The target is a response regulatory domain-containing protein from Sphingobacteriaceae.

Target sequence: MSKRILIVEDDYDILCILTDLLNEEGYEVAGLNHTPSITESVWQHKPDLVMLDFLLPGVNGGELCRELKNNATTQPLPVIILSGYPRFIESLGDYGCDGFIAKPFNIDAVMHMVERCLSKRPVLA

Starting minibinder sequence: SEAARRRRDARFVKQGLFDIASLLSAGGDLDTIRAIFDRIDPYVAPSQIRHVRRLRRKLRALE

Modelled complex:
Amino acid sequence: MSKRILIVEDDYDILCILTDLLNEEGYEVAGLNHTPSITESVWQHKPDLVMLDFLLPGVNGGELCRELKNNATTQPLPVIILSGYPRFIESLGDYGCDGFIAKPFNIDAVMHMVERCLSKRPVLA
Amino acid sequence: SEAARRRRDARFVKQGLFDIASLLSAGGDLDTIRAIFDRIDPYVAPSQIRHVRRLRRKLRALE
């Protein structure tokens, strides 16, 4: 079965490019320009990985990540944060994300980060 | 092979479009954006033309 990725990114062009890239690599992608509830979006789309733009209109993508990590049901879900403002990372602390990628993106770096985050599965005893 | 070259060219163009979209979103240097358009232009596939055209319109809106 194909792995599913949920992307929340308000820039149409970046969202389109990421969606096309990940689809070409065999992932199923749900792209949202906004979400009133990240937890509801996760329940609706059932992703294996979430990508969040850090600066979304009216909401901090880091706080959305923290919300997912503070919920026991969604806590294991890998989250990658995307940002065009890398120095905010130095001043904001750890939101619990599994990866961070600065804009503009190196496409190979995006693919490597996605693969790395998806490979972090619990080892069964 | 010709198919492998086309995939490589399409990926090169996609990287350029990524850079352009990111710079436009962040208020980046317009000369840098223009240079990226110039660099990818010879390699743009028919399937990519609409997105290239859209981003060129966004650039023109800032000029």

All structures and binding effects described here are computed, not measured.

The first candidate makes the replacements Arg11Asp, Phe18Thr and Arg54Met in the starting binder, our initial reference. Arg11 and Arg54 form salt bridges with target Glu25 and Asp13 respectively, while Phe18 rests against target Ile17, Leu18, Phe105 and Ile107. This binder is predicted to bind far less avidly than the reference. No reliable pose emerges, plausibly because two charge pairs and a hydrophobic anchor disappear together.

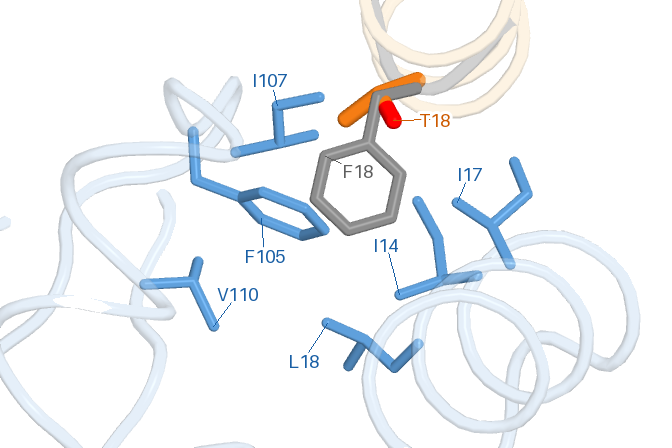
Phe18Thr near target Ile17 and Phe105, with the old side chain gray, the new one orange and target residues blue. These views use one predicted model apiece and draw its polar contacts as dashes; only those that persist from model to model count as bonds in the text.

The next candidate combines Phe18Ile, Thr32Val and His51Asn. Phe18 occupies the target's hydrophobic patch, Thr32 has no steady contact, and His51 touches target Ile17 and hydrogen-bonds to Asp13. The set is predicted to be roughly binding-neutral, so the reference stays. Ile18 keeps the patch contacts except target Leu18, Asn51 bonds to target Asp20 instead, and binder Lys58 loses target Asp11. An aromatic ring seems dispensable at binder position 18.

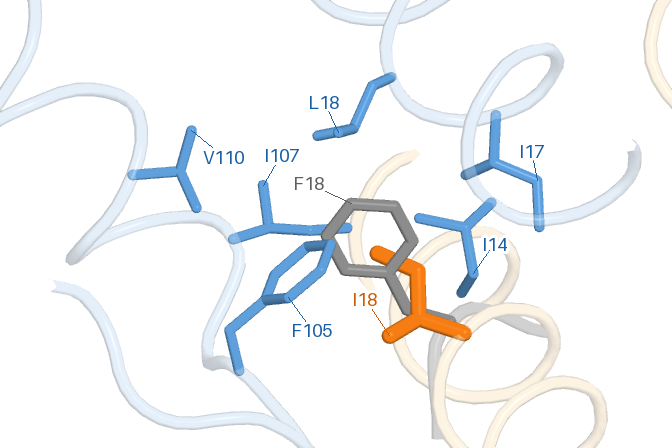
Phe18Ile beside target Ile17, Leu18, Phe105 and Ile107.

Arg11Asn, Phe18Met and Leu55Asn alter the binder's partners for target Glu25, the hydrophobic patch and Asp13, respectively. Taken together, they appear to disfavor predicted binding strongly. The binder cannot be placed with confidence; lost charge pairing and lost packing could both contribute.

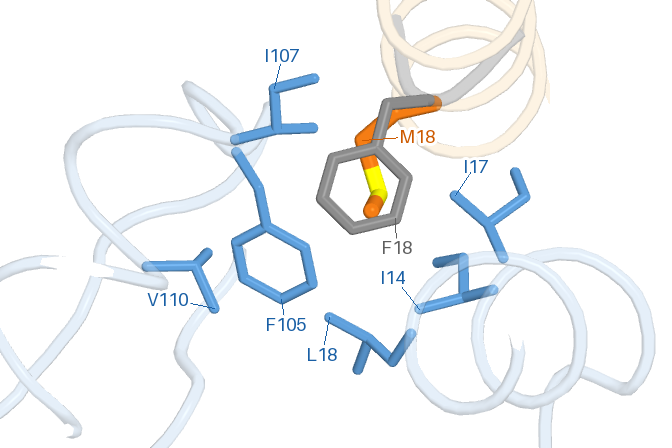
Phe18Met among target Ile17, Phe105 and Ile107.

Here Lys14Arg, Phe18Val and Lys58Arg are examined. Phe18 covers the patch, Lys14 pairs with target Glu24, and Lys58 with target Asp11 and Asp13. Modelled binding is essentially unaffected, and the reference stands. Both arginines preserve the salt bridges, while Val18 reaches only target Ile17 and Phe105. Conserving charge and hydrophobic character probably explains the tolerance.

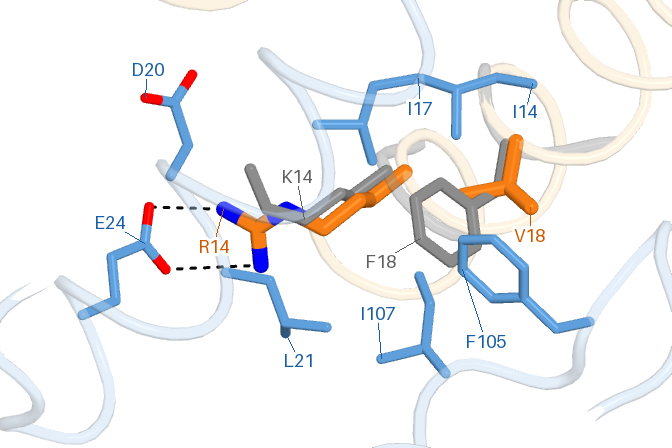
Lys14Arg and Phe18Val with target Ile17, Glu24 and Phe105.

Arg11Asn, Arg54Val and Lys58Val replace binder residues that between them pair with target Glu25, Asp13 and Asp11. The combination severely compromises predicted affinity. No dependable pose results, which suggests that this acidic surface needs positive partners.

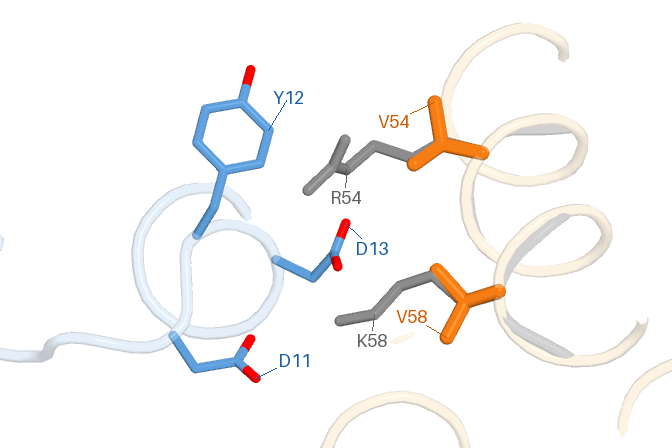
Arg54Val and Lys58Val, laid onto the reference pose, near target Asp11, Tyr12 and Asp13.

Now consider Ala10Glu, Phe18Ile and Ser25Arg. Ala10 has no steady contact, Phe18 sits on the patch, and Ser25 grazes target Asp11 and Ile14. This binder is expected to bind more avidly than the reference, and takes its place. Arg25 forms salt bridges with target Asp10 and Asp11, and binder Ala21 meets target Ile14, although binder Lys58 loses target Asp11. The longer, positive side chain at position 25 is the likeliest contributor, but no candidate isolates it.

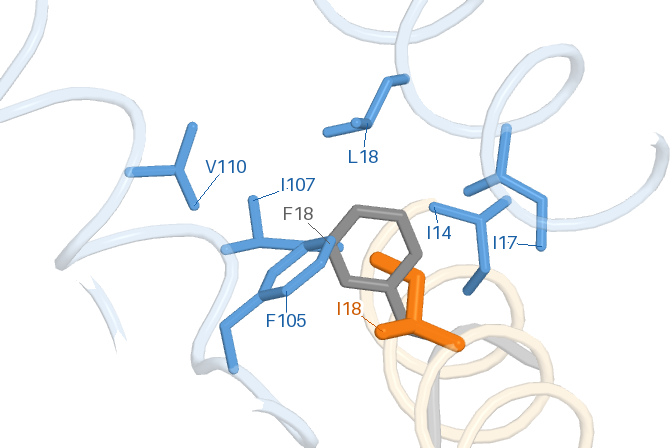
Phe18Ile facing target Ile14, Ile17, Phe105 and Ile107.

Ile18Ala, Asp19Pro and Leu55Tyr come next. Ile18 contacts target Ile17, Phe105 and Ile107, Asp19 skims target Pro104 and Phe105, and Leu55 leans on target Asp13. The set is a large loss for predicted binding. With no trustworthy pose, we can only infer that alanine underfills the patch, proline disturbs the binder's first helix, or tyrosine crowds the interface.

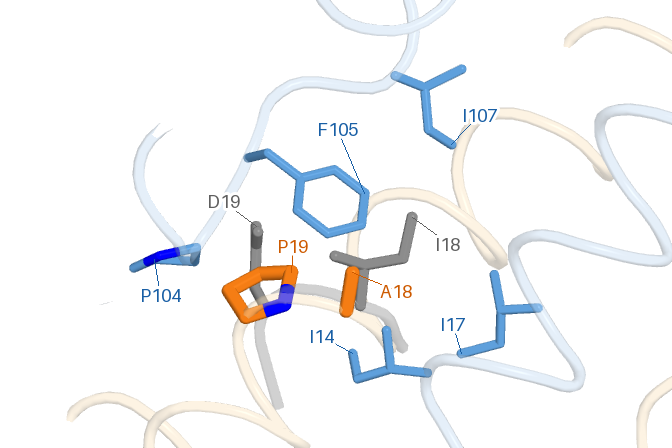
Ile18Ala and Asp19Pro, laid onto the reference pose, near target Ile17, Pro104 and Phe105.

Another candidate carries Leu17Phe, Ser22Met and Leu55Lys. Leu17 brushes target Ile17, Ser22 meets target Pro104, and Leu55 lies against target Asp13. As a group, these appear to disfavor modelled binding heavily. The pose is uncertain, so contacts offer no explanation, but adding a positive charge near an acid evidently guarantees nothing.

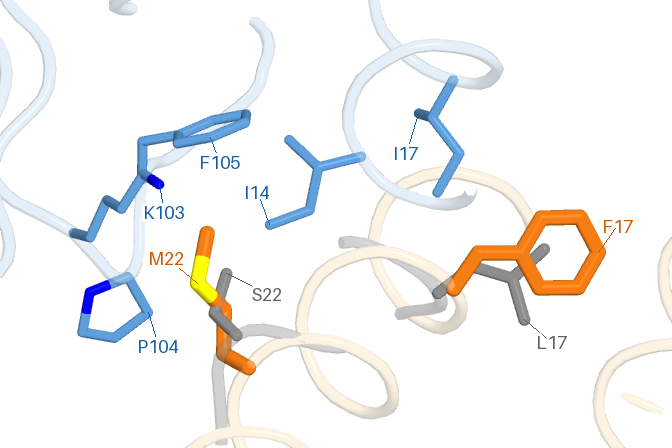
Ser22Met and Leu17Phe near target Ile14, Ile17 and Pro104.

Here we examine Phe12Leu, Lys14His and His51Asn. Phe12 has no steady partner, Lys14 pairs with target Glu24 and touches Ile17, Leu21 and Ile107, and His51 bonds to target Asp13. Predicted binding is greatly enhanced, and this candidate becomes the reference. His14 hydrogen-bonds to target Glu24 and nestles against Asp20, Leu21 and Ile107, while Asn51 bonds to target Asp20. Binder Arg11 and Leu17 gain packing against target Met111 and Ile17, though binder Glu10 nears the like-charged target Glu24. His51Asn appeared earlier in a neutral set, so the fit of the histidine ring is an attractive, unproven explanation.

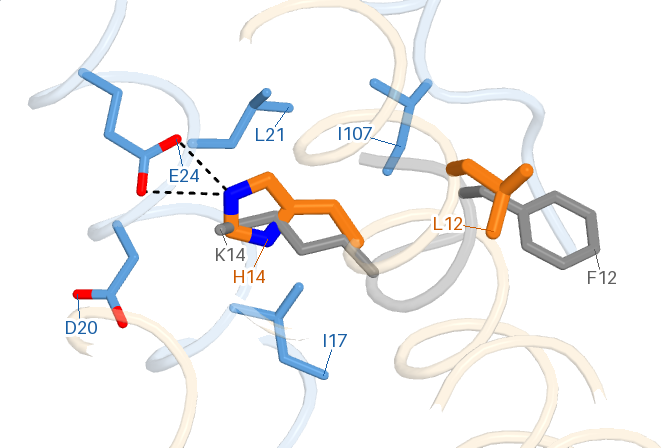
Lys14His and Phe12Leu with target Asp20, Leu21, Glu24 and Ile107.

Arg11Lys, Ile18Trp and Gln48Met follow. Arg11 now bridges target Glu25 and Asp108 and touches Met111, Ile18 fills the patch, and Gln48 just reaches target Glu24. These replacements sharply compromise computed affinity. Lys11 retains only target Asp108 and Met48 has no steady contact, although Trp18 adds target Leu18. Lysine may be unable to span both acids as arginine's broad guanidinium group does, or tryptophan may be too bulky.

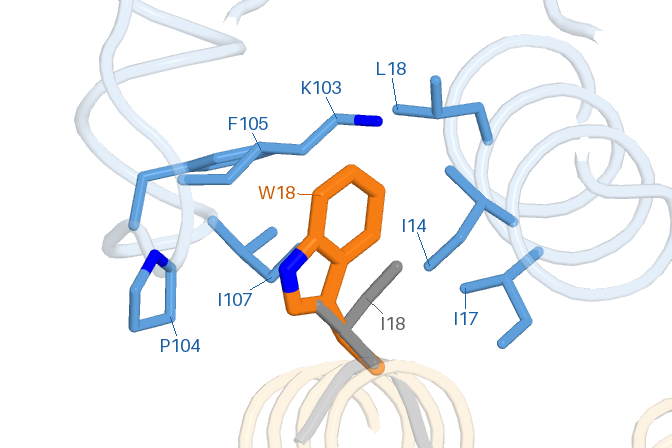
Ile18Trp among target Ile14, Ile17, Leu18 and Phe105.

With Arg11Ile, Leu17Trp and Ser47Tyr, the same bridging arginine changes alongside Leu17, which touches target Ile17, and Ser47, which skirts target Asp20 and Glu24. This binder is predicted to bind much less avidly than the reference. It finds no convincing pose, perhaps because salt bridges vanish while two large rings demand room.

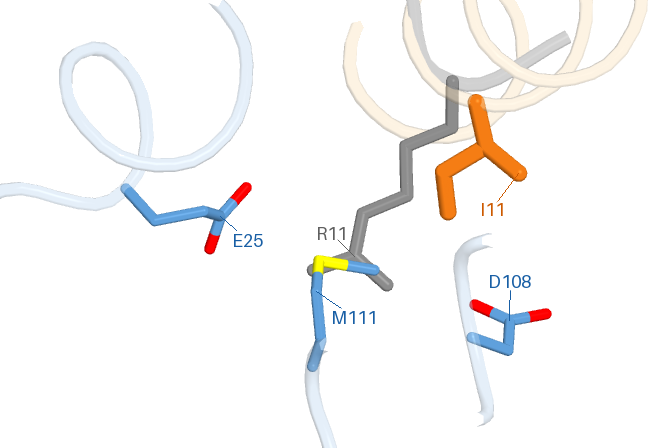
Arg11Ile near target Glu25, Asp108 and Met111.

Arg11Met, Leu55Arg and Lys58Ile replace the binder's link to target Glu25 and Asp108 and two of its partners for target Asp13. The trio is a major loss for computed binding. No pose is reliable; the added arginine apparently cannot make up for the charges and packing removed.

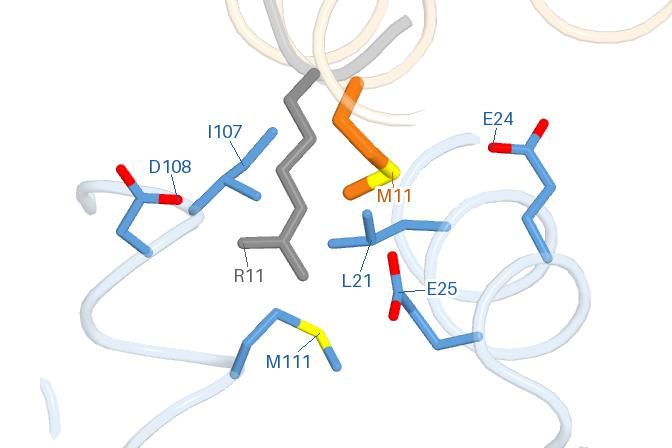
Arg11Met, laid onto the reference pose, beside target Glu25, Asp108 and Met111.

Next come Arg7Leu, His14Arg and Arg25Glu. Arg7 pairs with target Glu25, His14 bonds to target Glu24, and Arg25 pairs with target Asp11. Taken together, they appear strongly unfavorable for predicted binding. Leu7 loses the salt bridge, while Arg14 forms one with target Glu24. Glu25 on the binder finds target Lys103 but also approaches target Glu9, Asp10, Asp11 and Asp53. Repulsion from that cluster probably outweighs the new pairing.

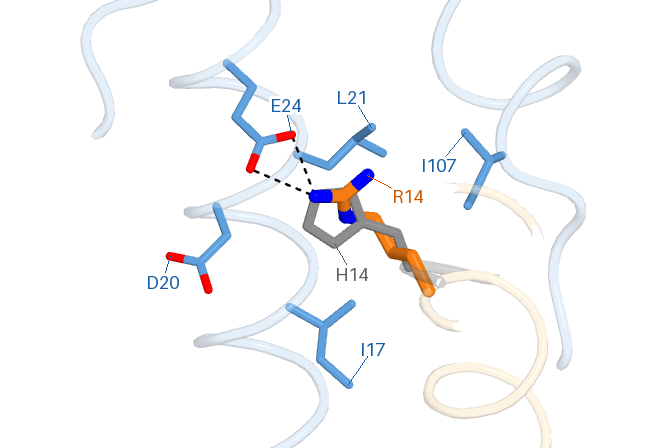
His14Arg with target Ile17, Leu21, Glu24 and Ile107.

Here His14Arg, Gly16Ala and Lys58Ile are examined. His14 lies against target Leu21 and Glu24, Gly16 has no steady contact, and Lys58 pairs with target Asp13. Modelled binding is greatly diminished. Without a credible pose, the loss of the histidine ring and of the lysine's charge both remain possible causes.

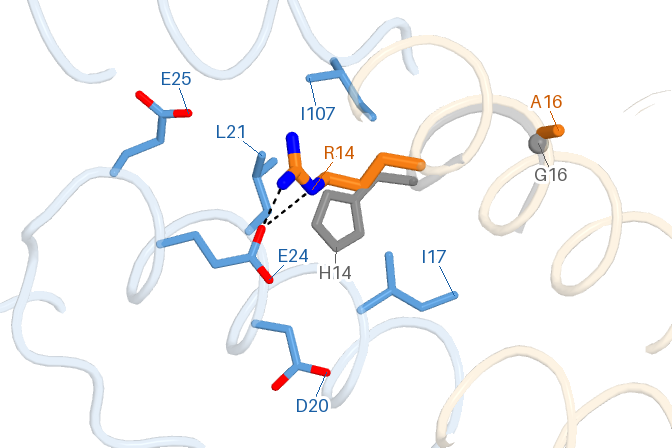
His14Arg and Gly16Ala with target Asp20, Leu21 and Glu24.

Another candidate joins Arg25His, Asn51Trp and Arg54Tyr. Arg25 pairs with target Asp11, Asn51 bonds to target Asp20, and Arg54 pairs with target Asp13 while touching Tyr12 and Cys16. The set badly compromises predicted affinity. His25 and Tyr54 trade salt bridges for hydrogen bonds, Trp51 trades its bond for packing against target Cys16 and Ile17, and binder His14 shifts its bond from target Glu24 to Asp20. Neutral donors seem poor substitutes for these arginines.

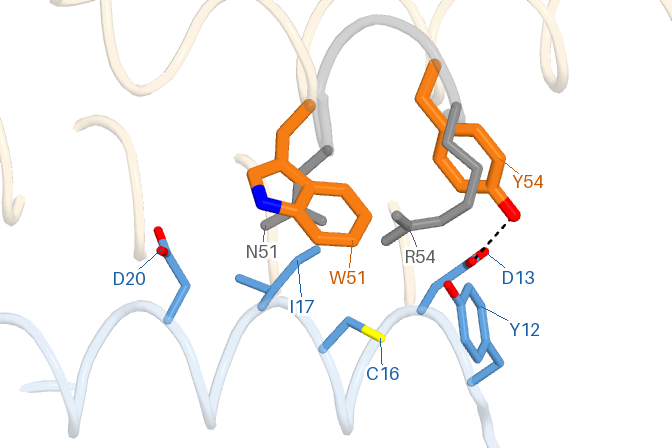
Arg54Tyr and Asn51Trp near target Asp13, Cys16, Ile17 and Asp20.

His14Leu, Arg25His and Leu55Asn change the binder's contacts with target Glu24, Asp11 and Asp13, respectively. This binder is expected to bind far less avidly than the reference. Its placement is unresolved, but leucine's side chain cannot hydrogen-bond, histidine is mostly uncharged, and asparagine offers little nonpolar surface, so each could contribute.

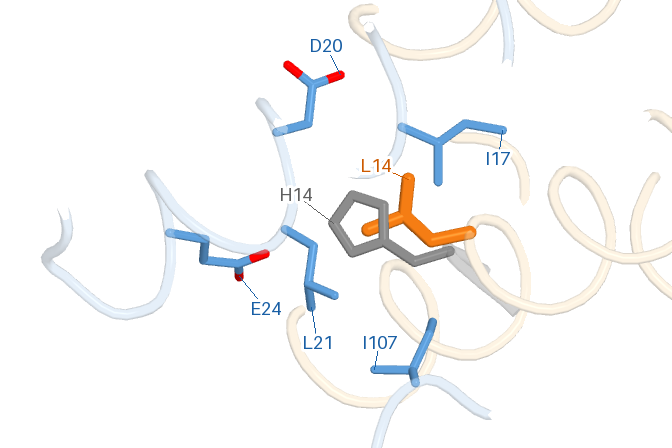
His14Leu beside target Asp20, Leu21 and Glu24.

Now take Leu17Phe, Ile18Val and Ser22Met. Leu17 touches target Ile17, Ile18 contacts target Ile14, Ile17, Phe105 and Ile107, and Ser22 grazes target Ile14 and Pro104. The set is a loss for predicted binding. Phe17 keeps its partner and Met22 settles against target Ile14, Lys103 and Pro104, but Val18 loses target Ile14. Extra packing at the edge may not repay looser packing at the center. Leu17Phe and Ser22Met accompanied Leu55Lys in a larger predicted loss, which casts suspicion on that lysine, although the reference differed.

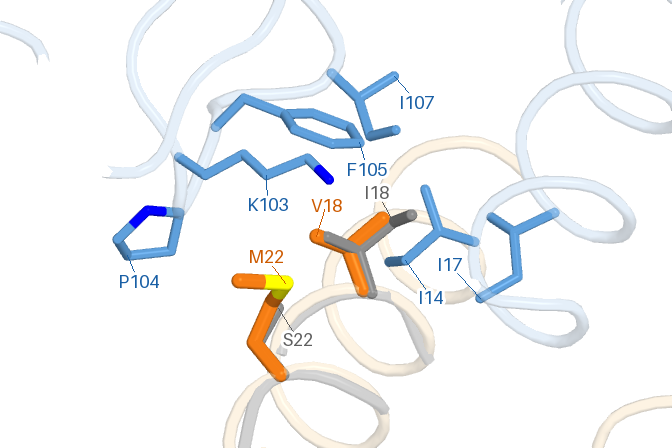
Ile18Val and Ser22Met with target Ile14, Lys103, Pro104 and Phe105.

The best design overall carries Ala10Glu, Phe12Leu, Lys14His, Phe18Ile, Ser25Arg and His51Asn. Its interface is modelled with confidence, and it is predicted to bind far better than the starting binder.

Final sequence: SEAARRRRDERLVHQGLIDIASLLRAGGDLDTIRAIFDRIDPYVAPSQIRNVRRLRRKLRALE

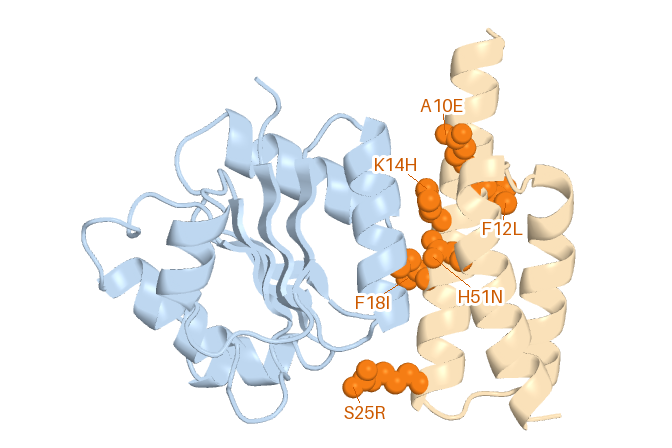
The final complex, with the target pale blue, the binder pale orange and side chains that differ from the start as orange spheres.

For this target, the predictions favor a hydrophobic center surrounded by positive charges and hydrogen-bond donors. On the binder's first helix, position 18 suits a medium-sized nonpolar side chain such as isoleucine, facing target Ile14, Ile17, Phe105 and Ile107; phenylalanine and valine are tolerated in the starting background. Binder Leu17 supports that packing, and Gln15, never varied, bonds to the backbone of target Phe105 and Ile107. Histidine at binder position 14 and asparagine at 51, on the third helix, are favored in combination, bonding to target Glu24 and Asp20.

Around this center, the predictions favor binder Arg7 and Arg11 toward target Glu25, with Arg11 also reaching target Asp108; Arg25 toward target Asp11; and Arg54 and Lys58 toward target Asp13, with Leu55 packed alongside. Every candidate that replaces binder Arg11, Arg54 or Leu55 is predicted to bind far worse, though always with other replacements present. The predictions argue against removing these positive charges, placing an acid at binder position 25, putting proline in the contact helix, or assuming that a bulkier side chain will fit better.